Student: The target is an HPF/RaiA family ribosome-associated protein from Holophagaceae.

Target sequence: MKILLKSLGFNAGEALHQHAVSRLGSALEHWGDRLEGAVVRIMDANGPRGGVDKVCSIQIALPHRAFVVVTAAASDYYAAVDLAIHRACRATARAIGRLAQTKGRGGSWPLAAFE

Starting binder: PEEEIRELVRLHRDGAADPAERPRLLEALREFVATGSIEDAMELLSRLWDAAMEAPREARAPMVPIAIELERMIAEKQAREERRRQ

Co-folded model of the target and the binder:
Amino acid sequence: MKILLKSLGFNAGEALHQHAVSRLGSALEHWGDRLEGAVVRIMDANGPRGGVDKVCSIQIALPHRAFVVVTAAASDYYAAVDLAIHRACRATARAIGRLAQTKGRGGSWPLAAFE
Amino acid sequence: PEEEIRELVRLHRDGAADPAERPRLLEALREFVATGSIEDAMELLSRLWDAAMEAPREARAPMVPIAIELERMIAEKQAREERRRQ
Repeated sequence: MKILLKSLGFNAGEALHQHAVSRLGSALEHWGDRLEGAVVRIMDANGPRGGVDKVCSIQIALPHRAFVVVTAAASDYYAAVDLAIHRACRATARAIGRLAQTKGRGGSWPLAAFE
Repeated sequence: PEEEIRELVRLHRDGAADPAERPRLLEALREFVATGSIEDAMELLSRLWDAAMEAPREARAPMVPIAIELERMIAEKQAREERRRQ
């Protein structure tokens, strides 16, 4: 499976980048070739109050033009990434299960999920 | 339509958005999702996330709830289309 990490912070993100790519790749590994790709976005939406301000968004392309989109937020970058990955895995399992049950394939699903 | 949404997103990215305009932006997004394809909505979502990442830090906080709401609108549209097939 291919993971496109798209818009990670330039200097602060190398260890976080490796964590996100490694953890998501391992978590989705057993679906392997059934997943067409993933986009991970990580950002700091810090307000003056602080708090829960680290955000991770994950988009996953699935067969038959289906997709998963999840977002998680936490006060720590690694926590936001781990929570987003956890949500992505659960949503992917549900989406793949629905594809196995669906007779009408949704062939007109997103063309621009990866730009 | 699409141009109005693009301008409102640009204003948020530049930190020039009026908080009073948020309900109007959300309604425009809801109409865009309702009348267009899910493919177009996903592209808009991608652009909105990219804009939030490009924005100054203090401008990102108001953009994140908007992006999450767009995700919910897209999910709702997917669920509605799935029910119609049953």

All structures and binding effects discussed here are computed predictions rather than measurements.

What is the expected effect of S46G+W49H+M53L+R57A on the binder? Its W49 lies against target R41, M43, V55, S57 and T71, hydrogen-bonding to S57. Binder M53 touches target S7, R41 and M43, binder R57 meets target N46, and binder S46 only grazes the surface.

Tutor: It is expected to diminish binding greatly, and no reliable complex emerges. Shrinking the broad tryptophan ring may be the problem, but these mutations cannot be separated here. The starting design remains the incumbent.

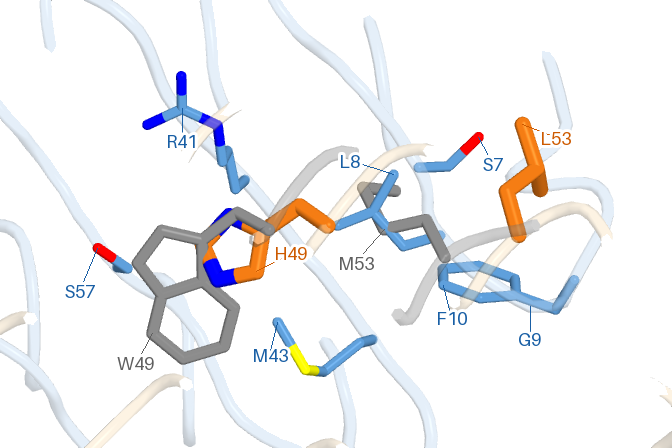
Binder W49H and M53L near target S7, R41, M43 and S57, with old side chains gray, new ones orange and target residues blue. Each close-up shows one of several predicted models, with close polar atoms joined by dashes; the text goes by what most predictions agree on, which may be fewer bonds.

Student: Does M42V improve predicted affinity? Binder M42, on helix 3, rests on target strand residues F67 and V69.

Tutor: Yes, predicted affinity improves greatly, and this becomes the incumbent. Valine keeps target F67, while binder L45 now reaches target V69 and binder S46 hydrogen-bonds to target Q59. The shorter side chain probably lets the helix settle better against the sheet.

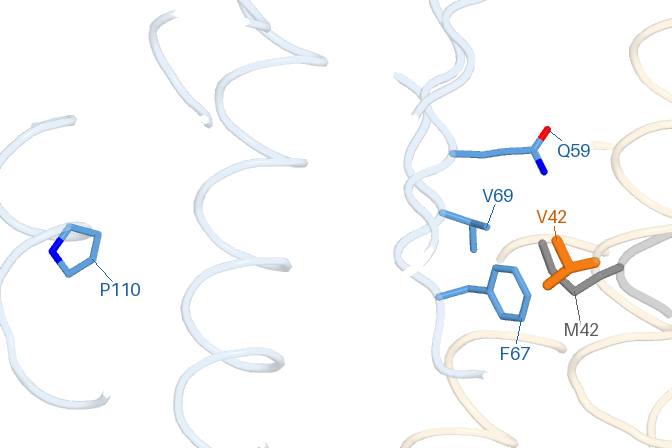
Binder M42V beside target Q59, F67 and V69.

Student: Is M53L expected to favour or disfavour binding? In the incumbent, M53 spreads across target K6, S7, L8, R41 and M43.

Tutor: It is predicted to do neither, so M53 stays. Leucine touches only target K6 and M43, which suggests that a similarly sized hydrophobic side chain suffices without reproducing every contact.

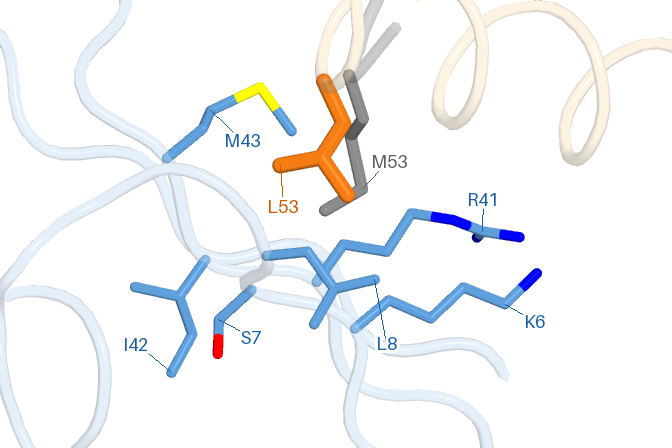
Binder M53L beside target K6, S7, L8, R41 and M43.

Student: Is W49N predicted to bind better or worse than the incumbent? It replaces the helix 3 tryptophan spanning target R41, M43, V55, S57 and T71.

Tutor: Far worse in the prediction, with no dependable pose, so it is dropped. Asparagine can hydrogen-bond, but presumably cannot cover the hydrophobic surface that the large ring buries.

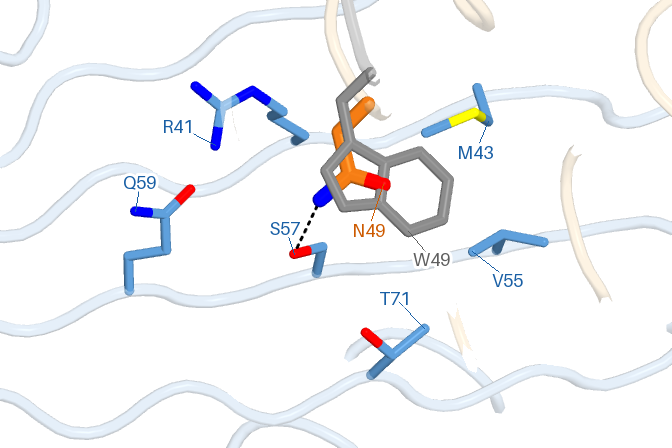
Binder W49N among target R41, M43, V55, S57 and T71.

Student: What should E39N+E71M do? Binder E39 forms a salt bridge with target R65 and touches F67. Binder E71, on helix 4, lies along target V69, V70 and T71, hydrogen-bonding to the strand's backbone and to T71.

Tutor: It is expected to diminish binding sharply, and the incumbent stands. N39 keeps target F67 without the salt bridge. The binder shifts, bringing M71 onto target R41, M43 and S57. Methionine cannot replace glutamate's hydrogen bonds, which may hold the helix in register.

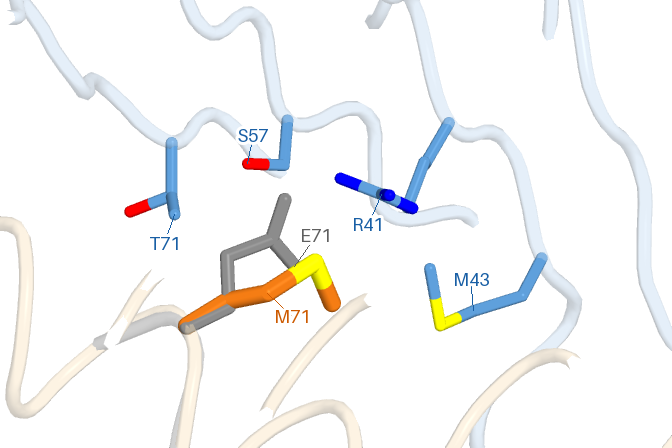
Binder E71M near target R41, M43, S57 and T71, with the old binder laid onto the new pose.

Student: Does E39Q+M53F raise computed affinity? Binder E39 pairs with target R65, and binder M53 covers target K6, S7, L8, R41 and M43.

Tutor: No, predicted affinity drops steeply, so neither is kept. Q39 hydrogen-bonds to target R65 but has no charge, and F53 loses target R41 and M43. A rigid ring may fit poorly there, though either mutation could be responsible.

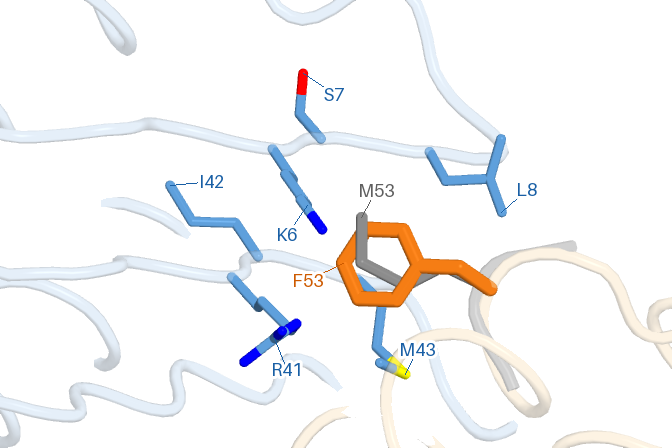
Binder M53F beside target K6, S7, L8, R41 and M43.

Student: How does W49H+R60E+A61M+E71Q affect modelled binding? Binder W49 covers the sheet and E71 grips the strand at target T71. Binder R60 hydrogen-bonds to the backbone of target D44, and binder A61 makes a backbone hydrogen bond with target A45.

Tutor: It strongly disfavours binding in the model and is discarded. The pose moves: H49 lands on target K6, L8 and R41, Q71 on target M43 and S57, and E60 and M61 near target G9. Losing several anchors together probably lets the binder slide.

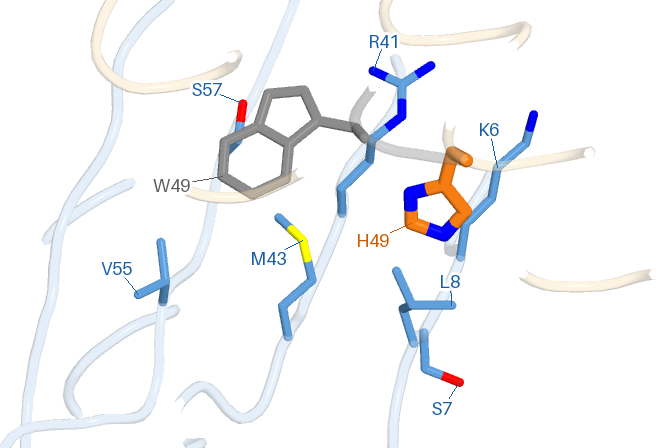
Binder W49H near target K6, L8, R41, M43, V55 and S57.

Student: Is S46Y+R60L+A61E+V64F expected to be better or worse than the incumbent? Binder S46 hydrogen-bonds to target Q59, while binder R60, A61 and V64 gather around the target's D44 and A45.

Tutor: Predicted binding is much worse, with no trustworthy placement, and the incumbent holds. Aromatic rings may crowd sites that held small residues, and leucine cannot make arginine's side-chain hydrogen bonds. No single cause is isolated.

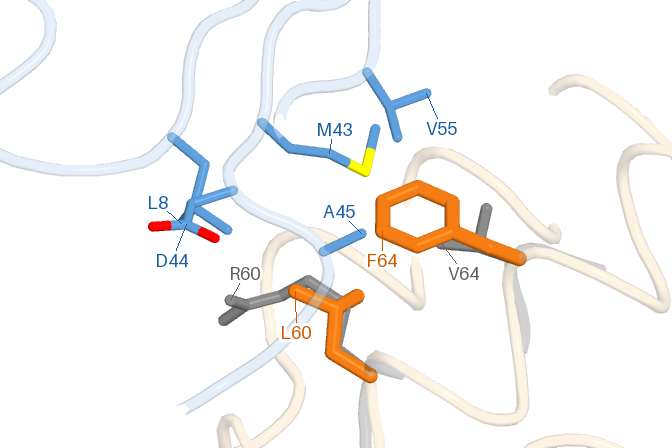
Binder R60L and V64F near target L8, M43, D44, A45 and V55, with the variant laid onto the earlier design's pose.

Student: What do you expect from E39F+V42I? Both binder residues touch target F67, and E39 also pairs with target R65.

Tutor: It is expected to diminish binding, so it is not adopted. Both new side chains reach target W109, but the salt bridge goes, as does binder Q78's hydrogen bond to the backbone of target F67. The added bulk may disturb the fit along this strand.

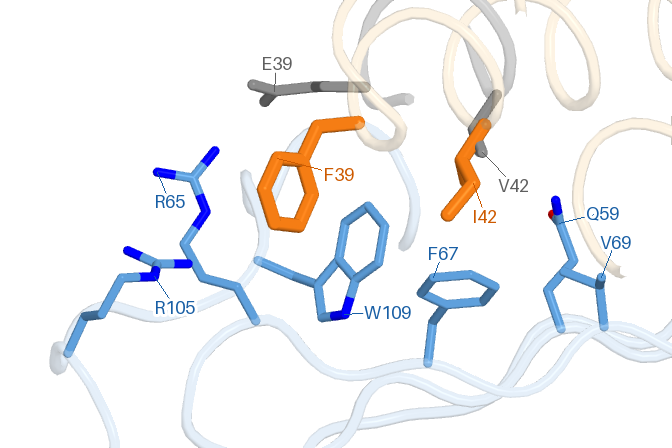
Binder V42I and E39F near target R65, F67, V69 and W109.

Student: Is predicted affinity improved by L45W+S46Q+M53W+Q78F? Binder L45 touches target V69, and binder M53 sits by target R41 and M43. Binder S46 and Q78 hydrogen-bond to target Q59 and the F67 backbone, respectively.

Tutor: No, computed affinity falls heavily, and no convincing complex forms. Every replacement is larger, so crowding is plausible, and phenylalanine cannot supply glutamine's hydrogen bond. None carries forward.

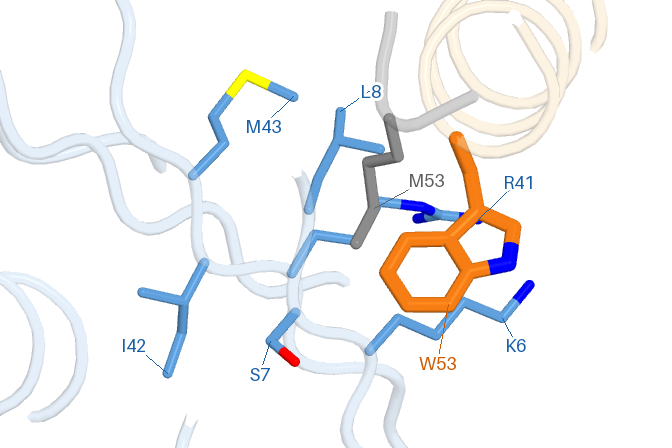
Binder M53W beside target K6, S7, L8, R41 and M43.

Student: Is E82K favourable or unfavourable? Binder E82, near the end of helix 4, forms a salt bridge with R98 on a target helix.

Tutor: Neither, by the prediction, and E82 stays. Lysine still lies against target R98 despite their like charges. This peripheral salt bridge probably contributes little, perhaps because water screens it.

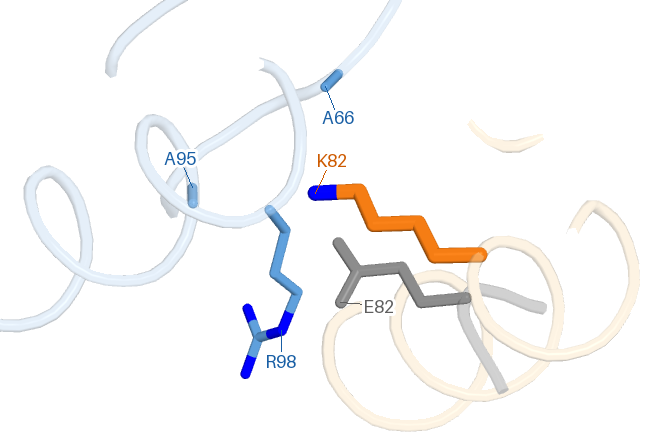
Binder E82K near target A66, A95 and R98.

Student: How does W49N+E71N compare with the incumbent? These replace the binder's ring over target R41 and M43 and its glutamate bonded to target T71.

Tutor: Modelled binding is far worse, without a credible pose, so the incumbent stays. W49N does that alone, so this says little about asparagine at binder position 71.

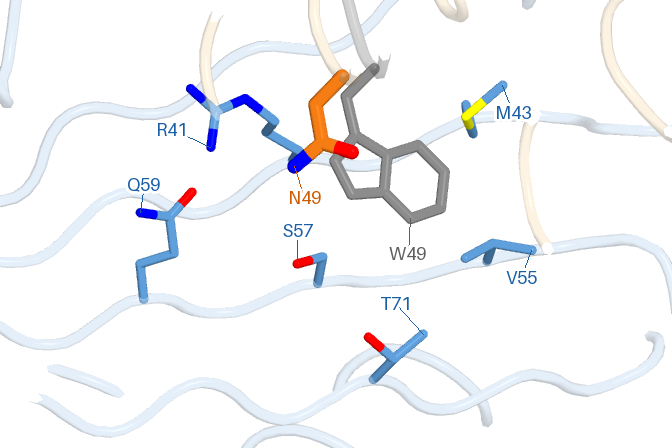
Binder W49N among target R41, M43, V55, S57 and T71.

Student: What is the expected effect of A20E+E39A+V42M+L45N? Binder A20 has no steady target contact, while binder E39, V42 and L45 line the patch of target R65, F67 and V69.

Tutor: Binding is expected to diminish greatly, and the variant is set aside. E20 stays clear of the target, A39 and N45 only brush it, and M42 touches target Q59, F67 and V69. Restoring methionine undoes an earlier gain, and thinner hydrophobic cover probably adds to the cost.

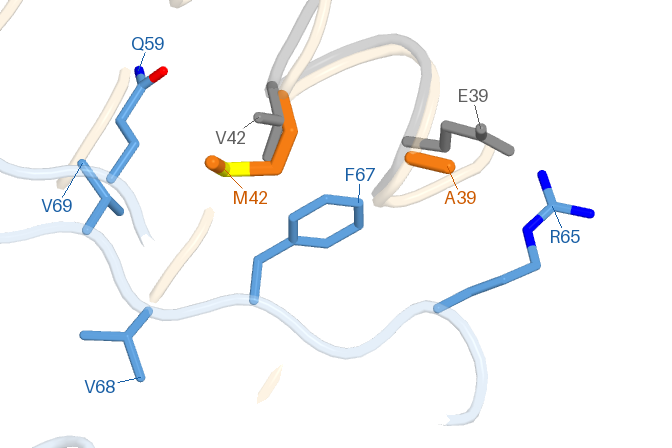
Binder V42M and E39A near target Q59, R65, F67 and V69.

Student: Does R57W+R60K+I68M+E71F improve modelled affinity? Binder R57 skims the target loop around N46, and binder R60 bonds to the target D44 backbone. Binder I68 and E71 both meet target T71.

Tutor: No, predicted affinity drops a long way, leaving the incumbent in place. W57 and K60 have no steady contact, M68 moves to target M43, A45 and V55, and F71 to target R41, M43 and S57. The shift resembles those accompanying E71M and E71Q, again suggesting that glutamate sets the register.

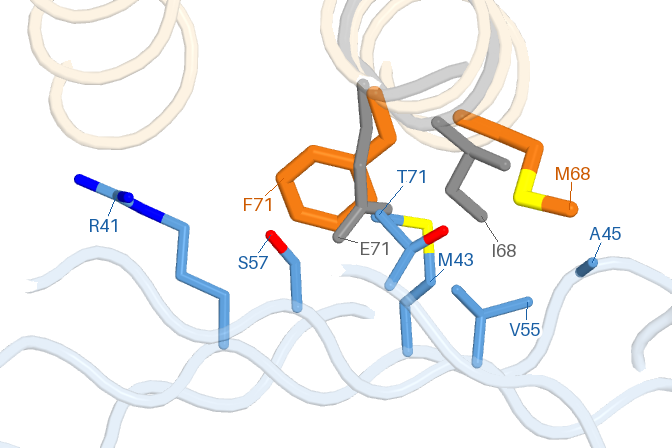
Binder E71F and I68M near target R41, M43, A45, V55, S57 and T71, with the old binder laid onto the new pose.

Student: Is E43G+A75N expected to favour binding or disfavour it? Neither binder residue, on helices 3 and 4 respectively, steadily touches the target.

Tutor: It is predicted to favour binding and becomes the incumbent. N75 hydrogen-bonds to the backbone of target V69, binder V42 also reaches that residue, and binder S46 switches from target Q59 to R41. An amide suits exposed strand backbone, but G43, though it makes no contact, could contribute indirectly.

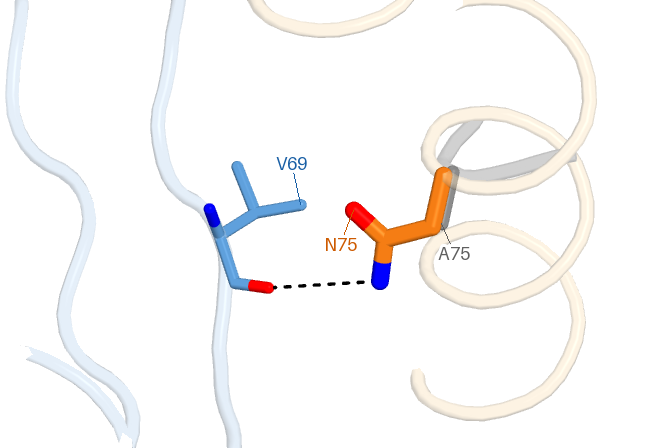
Binder A75N beside target V69.

Student: Is V42M+R47E+I68V+E82L predicted to bind better or worse? Binder V42 rests on target F67 and V69, binder I68 on target T71, and binder E82 on target R98. Binder R47 has no steady partner.

Tutor: Worse, according to the prediction, so it is not retained. V68 and L82 keep the same partners and E47 finds none. M42 extends to target Q59, and binder S46 switches back to Q59. Methionine is the likeliest culprit, given the isolated M42V result.

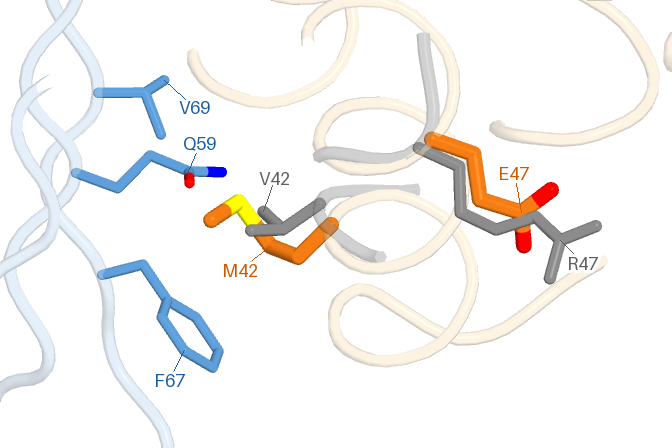
Binder V42M and R47E near target Q59, F67 and V69.

Student: What should I expect of M53L+R57A? Binder M53 covers target K6, S7, L8, R41 and M43, and binder R57 touches target N46.

Tutor: It is expected to have essentially no effect, and the incumbent stays. L53 keeps methionine's partners, while A57 hardly reaches target N46. This tolerance points to W49H or S46G as the trouble in the first variant, although the background differs.

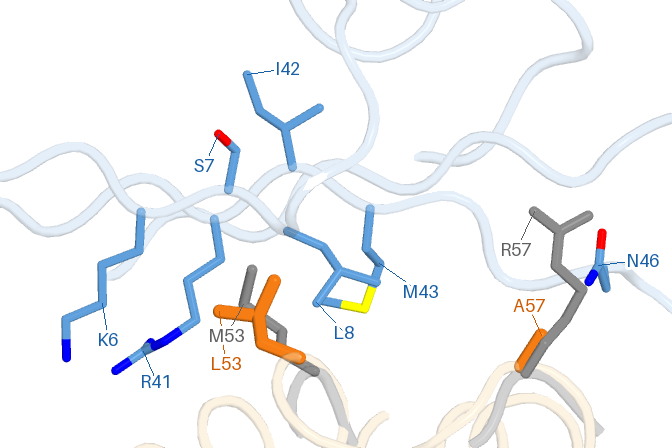
Binder M53L and R57A near target K6, L8, R41, M43 and N46.

Student: Does computed affinity improve with E2K+E39P+A61G+I68V? Binder E2 makes no steady contact, and binder E39 meets target R65 and F67. Binder A61 grazes target A45 and N46, and binder I68 touches target T71.

Tutor: Yes, predicted affinity improves, making this the incumbent. P39 lies against target R65 and F67 without a salt bridge, G61 makes a backbone hydrogen bond with target A45, and V68 keeps target T71. K2 makes no contact, and binder V42 and N75 lose target V69. Glycine may allow a closer approach and proline may stiffen the start of its helix, but neither is isolated.

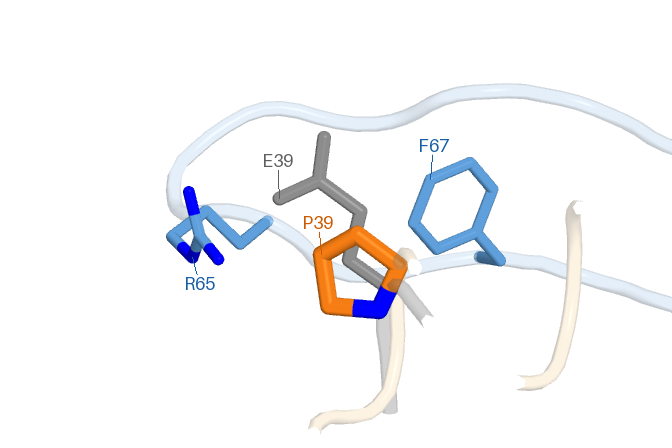
Binder E39P beside target R65 and F67.

Student: Which design is best overall?

Tutor: That last incumbent, which is predicted to bind far better than the start. It carries E2K+E39P+M42V+E43G+A61G+I68V+A75N.

Final sequence: PKEEIRELVRLHRDGAADPAERPRLLEALREFVATGSIPDAVGLLSRLWDAAMEAPREARGPMVPIAVELERMINEKQAREERRRQ

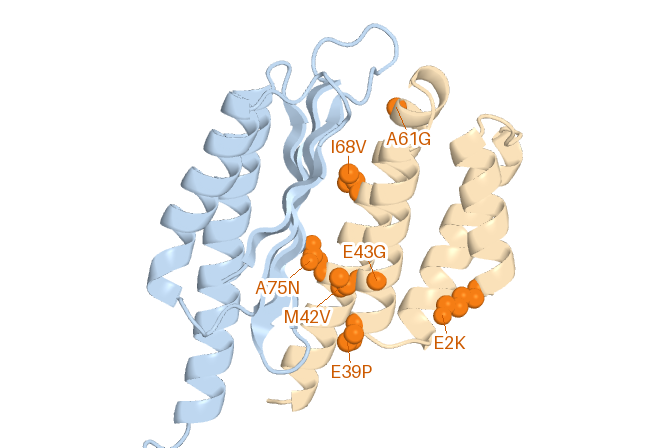
The whole final complex, with the target pale blue, the binder pale orange and side chains that differ from the start as orange spheres.

Student: So what does this target want from a binder?

Tutor: The predictions favour two helices laid across its sheet. On helix 3, keep tryptophan at 49 over target R41, M43, V55, S57 and T71, and a compact valine at 42 against target F67. Methionine or leucine suits binder position 53, and L45 covers target V69. Binder D50 pairs with target K6 and R41, though its importance is untested.

On helix 4, the models favour polar side chains that meet the target's backbone: E71 at target T71, R60 at target D44 and Q78 at target F67. That evidence comes from combined mutations, as does the support for binder P39, G43, G61 and N75. Binder positions 57 and 82 appear tolerant, and the salt bridges to target R65 and R98 look dispensable.

Avoid shrinking binder W49 or restoring methionine at 42, and be wary of replacing E71 or adding aromatic bulk along the interface. Predicted binding here seems to depend on a close fit and well-placed hydrogen bonds more than on larger side chains.